Side-chain swaps in a minibinder for a Phytophthora Crinkler protein

The target is a protein from the plant pathogen Phytophthora that contains a Crinkler effector N-terminal domain. Its sequence, which may cover just one domain, is: MVKLFCAVVGAGSVFPVDIDLSKTVGDLKKKIKEKKPNYIYFDADLLKLYLARDDGTWLNSQDKDIKALKAKRFPDRIKNLMQEHLLLEETFYLNYDGCFDDDDFAYFDADFTPKGGDIHVLVECPDEPDQFFKHKRKSISSGKL

The starting design is a helical minibinder of 63 residues: QSVVEQMKELYYRLKATEDPEEGQYLLDRLERLHEQEKNSYRARKVHHFFGMQFYYLLRRAAQ

Structure prediction before any mutation:
């Protein structure tokens, strides 16, 4: 069980997700939604995940580009990490799954230990999630008497 | 030698080479092997992680 720090593009938030690295990318999407259920009101399967890792180095909360994400900006360096060829495959395990003896073929190393301040996952929400909910717009009163 | 092991070998040669002609040859061979084994979990995984590494190296070199 490890803490993965996730940054949702557009939400201005960074938050920890507890997960076993023996789980899949799809399992991680579900855990991310559990942490932000109001922002991610759509199916977790619609999330696109990317490693917050640039040339082998995890991004950090002190990084100017992470600070920009928290301010709801979308810097080019982050866009470059969120390209289609870098998309995490939903059915792949997060960690080494015993198929290979090389860390080059795993999202997270077998000895991965999160360091304080590091950011691990970039989260992209779908462009038009509202097309699944546009006819169900309701005023939800959460007022308590 | 299995197709997946051939792909791994070509991948490591591609990472090591500085010769553009050898690089293109190795890339062409990798794509052919991936097409041959596109339904194999192990081959899809090698192709996926190779693509991530190769894309990253190309982006860095263009800077």
């Amino acid at each position: 069980m490890v803490k993965l720090f996730c940054a949702v593009v557009g939400a201005g938030s960074v938050f920890p997700v507890d997960i076993d690295l023996s789980k899949t990318v799809g399992d991680l999407k579900k855990k991310i939604k559990e942490k932000k259920p109001n922002y991610i009101y759509f199916d977790a399967d619609l999330l696109k995940l990317y490693l917050a890792r640039d040339d082998g180095t995890w991004l950090n909360s002190q990084d100017k580009d992470i600070k920009a994400l928290k301010a709801k900006r979308f810097p080019d360096r982050i866009k470059n990490l969120m390209q289609e060829h870098l998309l995490l495959e939903e059915t792949f395990y997060l960690n080494y799954d015993g198929c290979f003896d090389d860390d080059d073929f795993a999202y997270f190393d077998a000895d991965f230990t999160p360091k304080g301040g590091d950011i691990h996952v970039l989260v992209e929400c779908p462009d038009e999630p509202d097309q699944f909910f546009k006819h169900k717009r309701k005023s939800i009163s959460s007022g308590k008497l | 030698q299995s197709v997946v092991e051939q792909m791994k070998e070509l991948y490591y040669r591609l990472k090591a080479t500085e010769d553009p002609e050898e690089g293109q040859y190795l890339l062409d061979r990798l794509e052919r092997l991936h097409e041959q084994e596109k339904n194999s979990y192990r081959a899809r995984k090698v192709h996926h992680f190779f693509g991530m590494q190769f894309y990253y190296l190309l982006r860095r070199a263009a800077q």

The site on the target consists mostly of loops. It includes an aromatic patch (Phe92, Phe100, Phe105 and Tyr107), helical residues such as Asn80, His85 and Leu86, and many acidic side chains, among them Asp54, Asp55, Glu89, Asp97 and Asp104.

None of these binders has been made or tested, so every structure and binding effect is a computed prediction. Each round applies one or more swaps to the running best, initially the starting design, and is judged against it.

1. What does tyrosine in place of Arg59, in the binder's third helix, do? It is predicted to impair binding severely. Arg59 forms a salt bridge with target Asp54 and rests against target Asn80, whereas the variant cannot be placed on the target with confidence. A neutral ring cannot pair with aspartate as a positive charge does, which may explain the loss. The starting design stays.

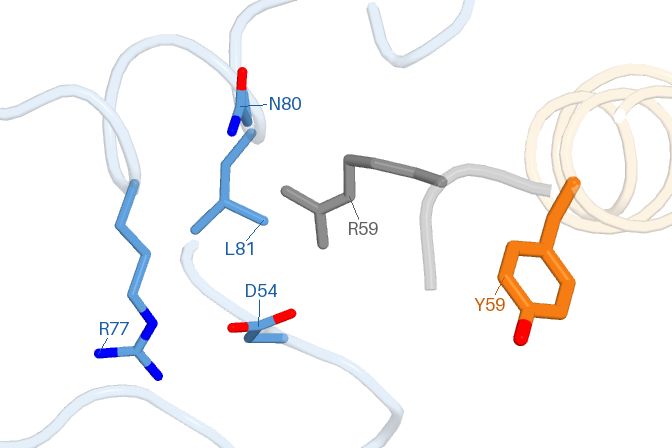
Tyrosine (orange) in place of binder Arg59 (gray) is overlaid on the earlier design's pose, with target Asp54, Arg77, Asn80 and Leu81 in blue. Throughout, dashed lines are the polar contacts of just the one model drawn; the text follows the consensus of the predictions, so the two can differ.

2. How does valine in place of Lys45, also in the binder's third helix, fare? The variant is a poorer predicted binder and is dropped. Lysine suits this spot because its long hydrocarbon stem can lie against target Phe92, Phe100 and Phe105, while it forms a salt bridge with target Asp97 and a hydrogen bond to the Phe105 backbone. Valine, which yields no reliable model of the complex, probably lacks both the reach and the charge.

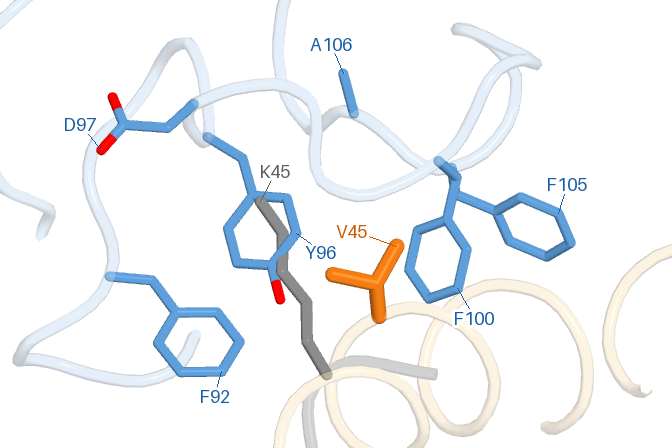
Valine in place of binder Lys45 is shown with target Phe92, Asp97, Phe100 and Phe105.

3. What follows from methionine in place of Lys8, in the binder's first helix? Predicted affinity increases greatly. Lys8 touches target Phe100 and Phe105 and pairs with target Asp101; methionine keeps the ring contacts and gives up the salt bridge. The likely lesson is that a flexible, nonpolar side chain covers these rings without the cost of partly burying a charge. This variant becomes the running best.

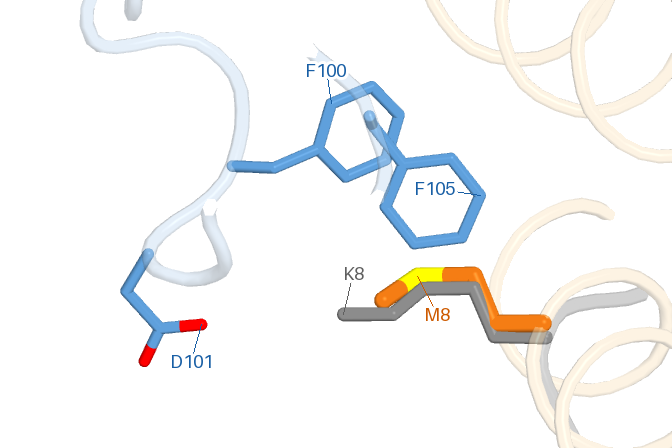
Methionine in place of binder Lys8 is shown with target Phe100, Asp101 and Phe105.

4. What about phenylalanine in place of Tyr11, in the binder's first helix, together with glutamine in place of Arg42, in its third? The pair is predicted to improve binding. Phe11 still lies against target Asp104 and Phe105, and Gln42 against target Cys99 and Phe100, although the old hydrogen bonds to the backbones of Asp104 and Cys99 are gone. Shedding a hydroxyl and a charge beside the aromatic patch may help, but neither swap can be credited alone. Both join Met8 in the running best.

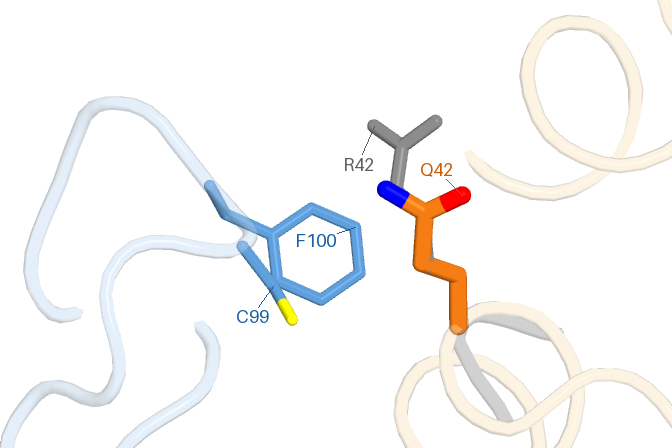
Glutamine in place of binder Arg42 is shown with target Cys99 and Phe100.

5. How does the binder respond to threonine in place of Tyr12, in its first helix, plus tyrosine in place of Arg59? It is predicted to bind far more weakly, and neither swap is kept. In the running best, Tyr12 hydrogen-bonds to target Asp104 and Arg59 pairs with target Asp54; the variant's position is too uncertain to assign contacts. Round 1 suggests that the swap at 59 could be enough, leaving threonine's share unknown.

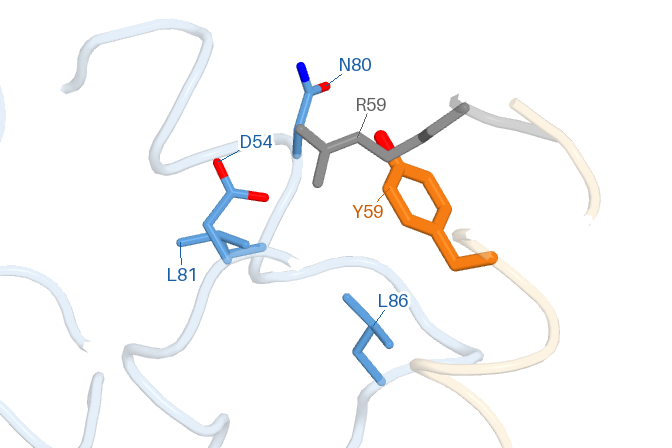
Tyrosine in place of binder Arg59 is overlaid on the earlier pose, with target Asp54, Asn80, Leu81 and Leu86.

6. What comes of glutamate in place of Gln42 and glutamine in place of His48, both in the binder's third helix? The predicted effect is strongly negative, so the running best stands. Gln42 sits against target Cys99 and Phe100, while His48 meets target Phe92 and Tyr107 and hydrogen-bonds to the latter. No dependable arrangement emerges after the swaps. Glutamate may be repelled by this acidic surface, and glutamine lacks histidine's flat ring, but their effects cannot be separated.

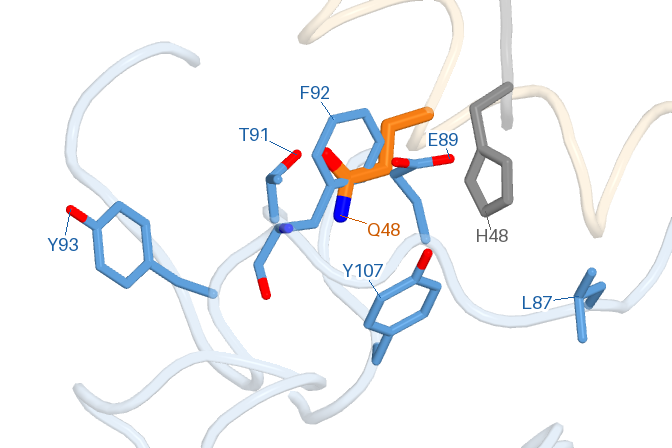
Glutamine in place of binder His48 is overlaid on the earlier pose, with target Glu89, Phe92, Tyr93 and Tyr107.

7. What does valine in place of Lys45 do now that the binder carries Met8, Phe11 and Gln42? Predicted affinity decreases sharply, and lysine stays. As in round 2, the complex cannot be modelled with confidence. The swaps carried forward apparently offer no substitute for lysine's bonds to target Asp97 and the target's Phe105 backbone.

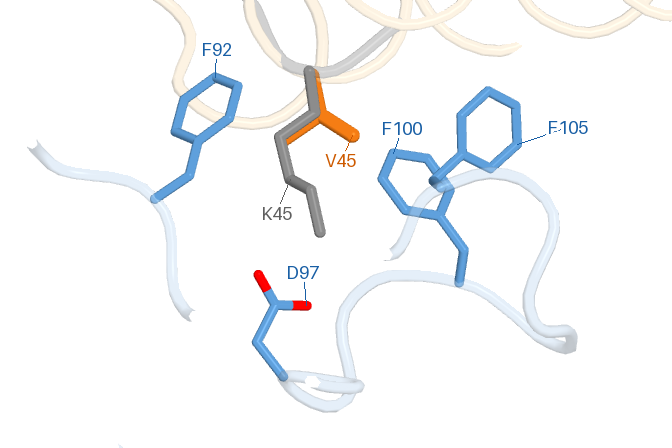
Valine in place of binder Lys45 is overlaid on the earlier pose, with target Phe92, Asp97, Phe100 and Phe105.

8. And isoleucine in place of the binder's Lys45? This is a much poorer predicted binder and is set aside. Isoleucine offers more nonpolar surface than valine to the target phenylalanines around lysine, yet it too leaves the binding arrangement unresolved. Hydrophobic bulk alone seems insufficient where target Asp97 needs a partner.

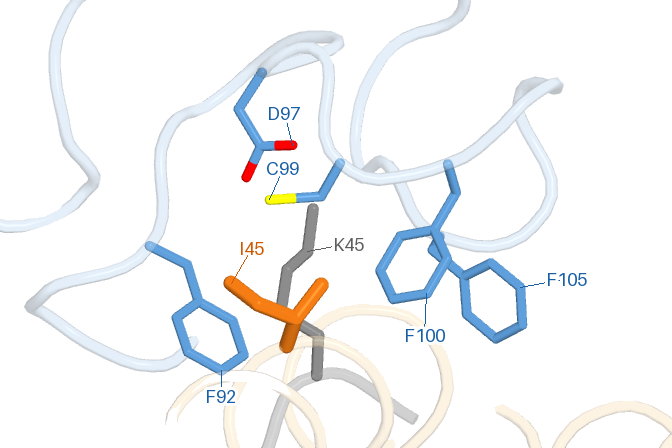
Isoleucine in place of binder Lys45 is overlaid on the earlier pose, with target Phe92, Asp97, Phe100 and Phe105.

9. What is the effect of isoleucine in place of Val46, the next residue along the binder's third helix? Predicted affinity is essentially unchanged, and the running best keeps valine. Either side chain nestles against target Phe100 and Phe105, suggesting room for an extra carbon but little reward for it. Elsewhere, binder Lys15 gains packing against target Asp104 and binder Lys45 against target Cys99, while binder Tyr12 loses its hydrogen bond to Asp104.

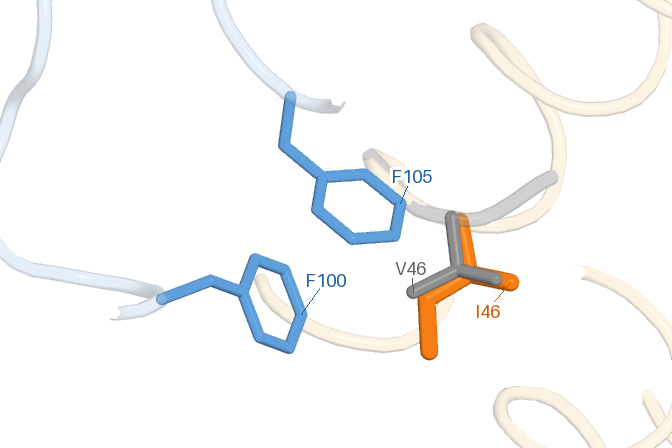
Isoleucine in place of binder Val46 is shown with target Phe100 and Phe105.

10. What happens with methionine in place of Arg44 and phenylalanine in place of Tyr55, both in the binder's third helix? Together they are predicted to impair binding greatly, and both are discarded. Arg44 pairs with target Glu89 and leans on target Phe92. Tyr55 hydrogen-bonds to the backbone of target Asn80 and lies along target Gln83, His85 and Leu86. The variant has no trustworthy placement, and the missing charge, the missing hydroxyl or both could be responsible.

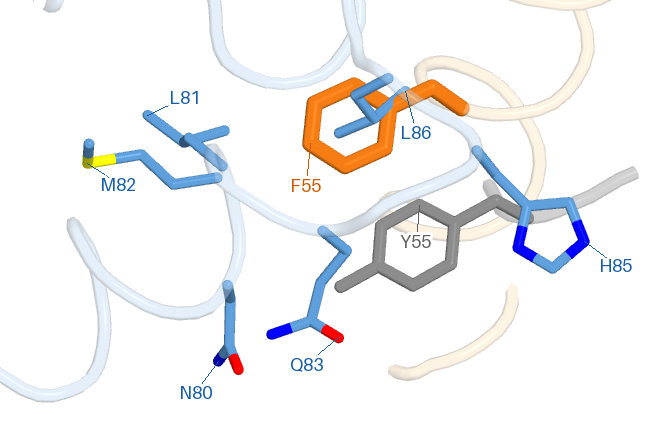
Phenylalanine in place of binder Tyr55 is overlaid on the earlier pose, with target Asn80, Gln83, His85 and Leu86.

11. How does tyrosine in place of Arg60, late in the binder's third helix, turn out? The variant is predicted to bind more weakly, so arginine remains. Its salt bridge with target Asp55 gives way to packing and a backbone hydrogen bond with that same residue. Binder Tyr56 also loses its contacts with target Arg53 and Asp55, and binder Tyr12 its hydrogen bond to target Asp104. The new contacts probably fail to repay these losses.

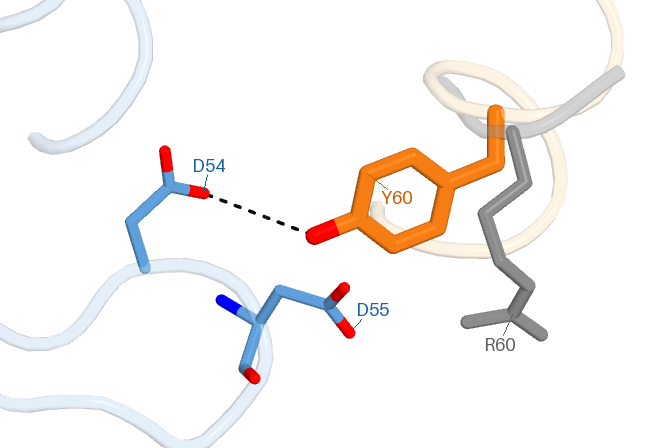
Tyrosine in place of binder Arg60 is shown with target Asp54 and Asp55.

12. What if the binder has glutamate in place of Tyr55 and glutamate in place of Arg59? Predicted affinity decreases steeply, and the running best is retained. The swaps remove the ring that lies along target His85 and Leu86 and reverse the charge facing target Asp54. New contacts cannot be read reliably, but lost packing and repulsion between acids are plausible causes.

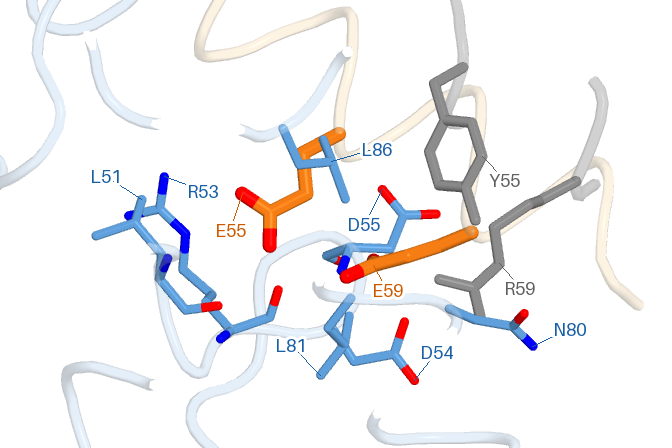
Glutamates in place of binder Tyr55 and Arg59 are overlaid on the earlier pose, with target Arg53, Asp54, Asp55, Asn80 and Leu86.

13. Where do tyrosine in place of Phe11 and asparagine in place of His48 leave the binder? The predicted effect is negative and large, and neither is carried forward. Phe11 touches target Asp104 and Phe105, and His48 target Phe92 and Tyr107; how their replacements sit is uncertain. Because earlier designs form an interface with Tyr11, suspicion falls on asparagine, which is shorter than histidine and has no ring, though no round changes His48 alone.

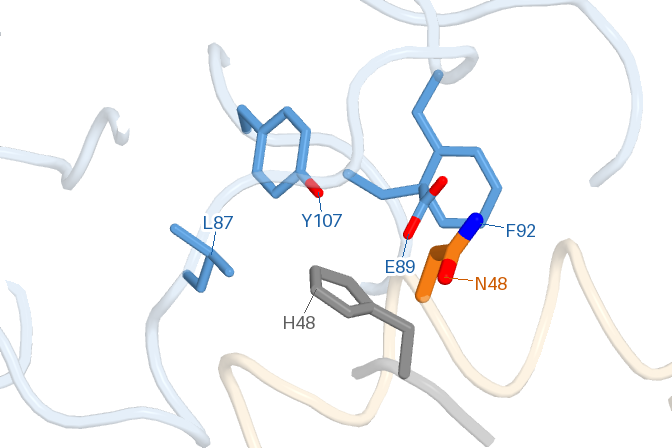
Asparagine in place of binder His48 is overlaid on the earlier pose, with target Leu87, Glu89, Phe92 and Tyr107.

14. What does glutamine in place of the binder's Lys45 bring? The variant is predicted to bind much more weakly and is not adopted. Glutamine is unbranched near the backbone and can donate hydrogen bonds, yet no convincing complex results. Like valine and isoleucine it is neutral, which points to the salt bridge with target Asp97 as the missing ingredient.

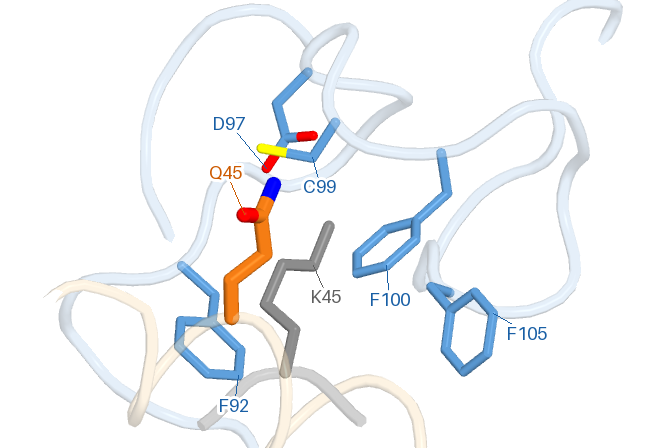
Glutamine in place of binder Lys45 is overlaid on the earlier pose, with target Phe92, Asp97, Phe100 and Phe105.

15. How does the binder do with arginine in place of Tyr12 alongside glutamine in place of Lys45? It is a far poorer predicted binder, and the running best holds. Here Gln45 keeps lysine's contacts with target Phe92, Phe100 and Phe105, including the backbone hydrogen bond, but lacks the salt bridge to target Asp97. Arg12 finds no lasting partner, whereas Tyr12 bonds to target Asp104. New packing of binder Val4 on target Phe100 and binder Tyr41 on target Tyr93 does not compensate. This fits a need for positive charge at 45, although Arg12 may contribute.

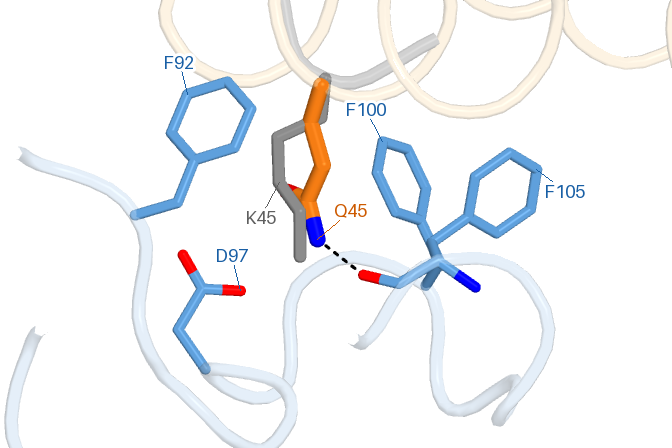
Glutamine in place of binder Lys45 is shown with target Phe92, Asp97, Phe100 and Phe105.

16. What results from serine in place of Phe11 and serine in place of Arg59 in the binder? The pair is predicted to impair binding heavily and is dropped. Serine is probably too small to cover target Phe105 as phenylalanine does, and it has no charge to offer target Asp54. The variant's fit on the target remains undetermined, and either swap or both could be to blame.

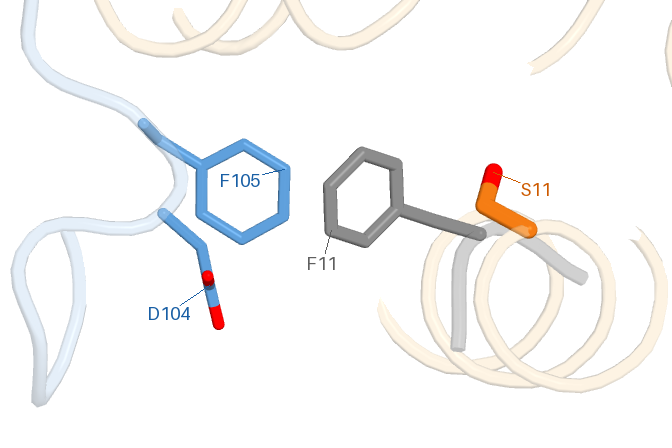
Serine in place of binder Phe11 is overlaid on the earlier pose, with target Asp104 and Phe105.

The best design overall comes from round 4 and carries Met8, Phe11 and Gln42. It is a far better predicted binder than the start, with a confidently modelled interface. Its sequence is: QSVVEQMMELFYRLKATEDPEEGQYLLDRLERLHEQEKNSYQARKVHHFFGMQFYYLLRRAAQ

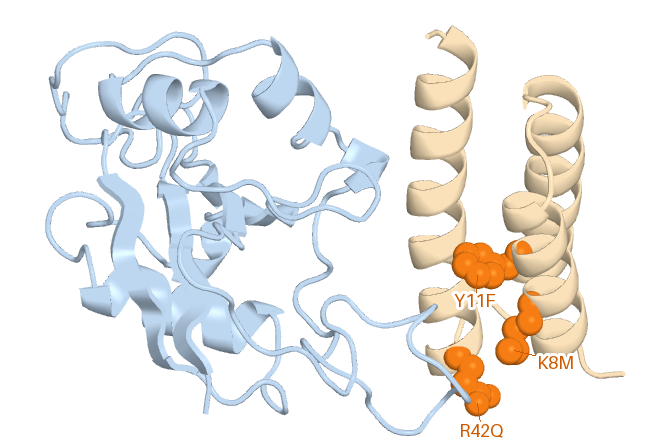
The whole final complex is shown with the target in pale blue, the binder in pale orange and the side chains that differ from the start as orange spheres.

The predictions favor a binder that covers the target's aromatic patch with nonpolar surface and meets particular acids with long, positive side chains. On the binder's first helix, that means methionine rather than lysine at position 8, the only gain traced to a single swap. Phe11 and Gln42 are favored as a pair. The third helix carries most of the interface: valine or isoleucine serves at 46, while Tyr41, Phe49, Met52 and Tyr56 supply packing that no swap tests directly.

Among the binder's charges, the predictions most firmly favor Lys45, which lies across the rings and reaches target Asp97, along with Arg59 and Arg60 opposite target Asp54 and Asp55. They also support keeping binder Tyr12, Arg44, His48 and Tyr55 for their polar bonds and packing, though only on the evidence of paired swaps. They disfavor the neutral replacements tried at 45, 59 and 60 and, less certainly, new acidic residues facing this already acidic site.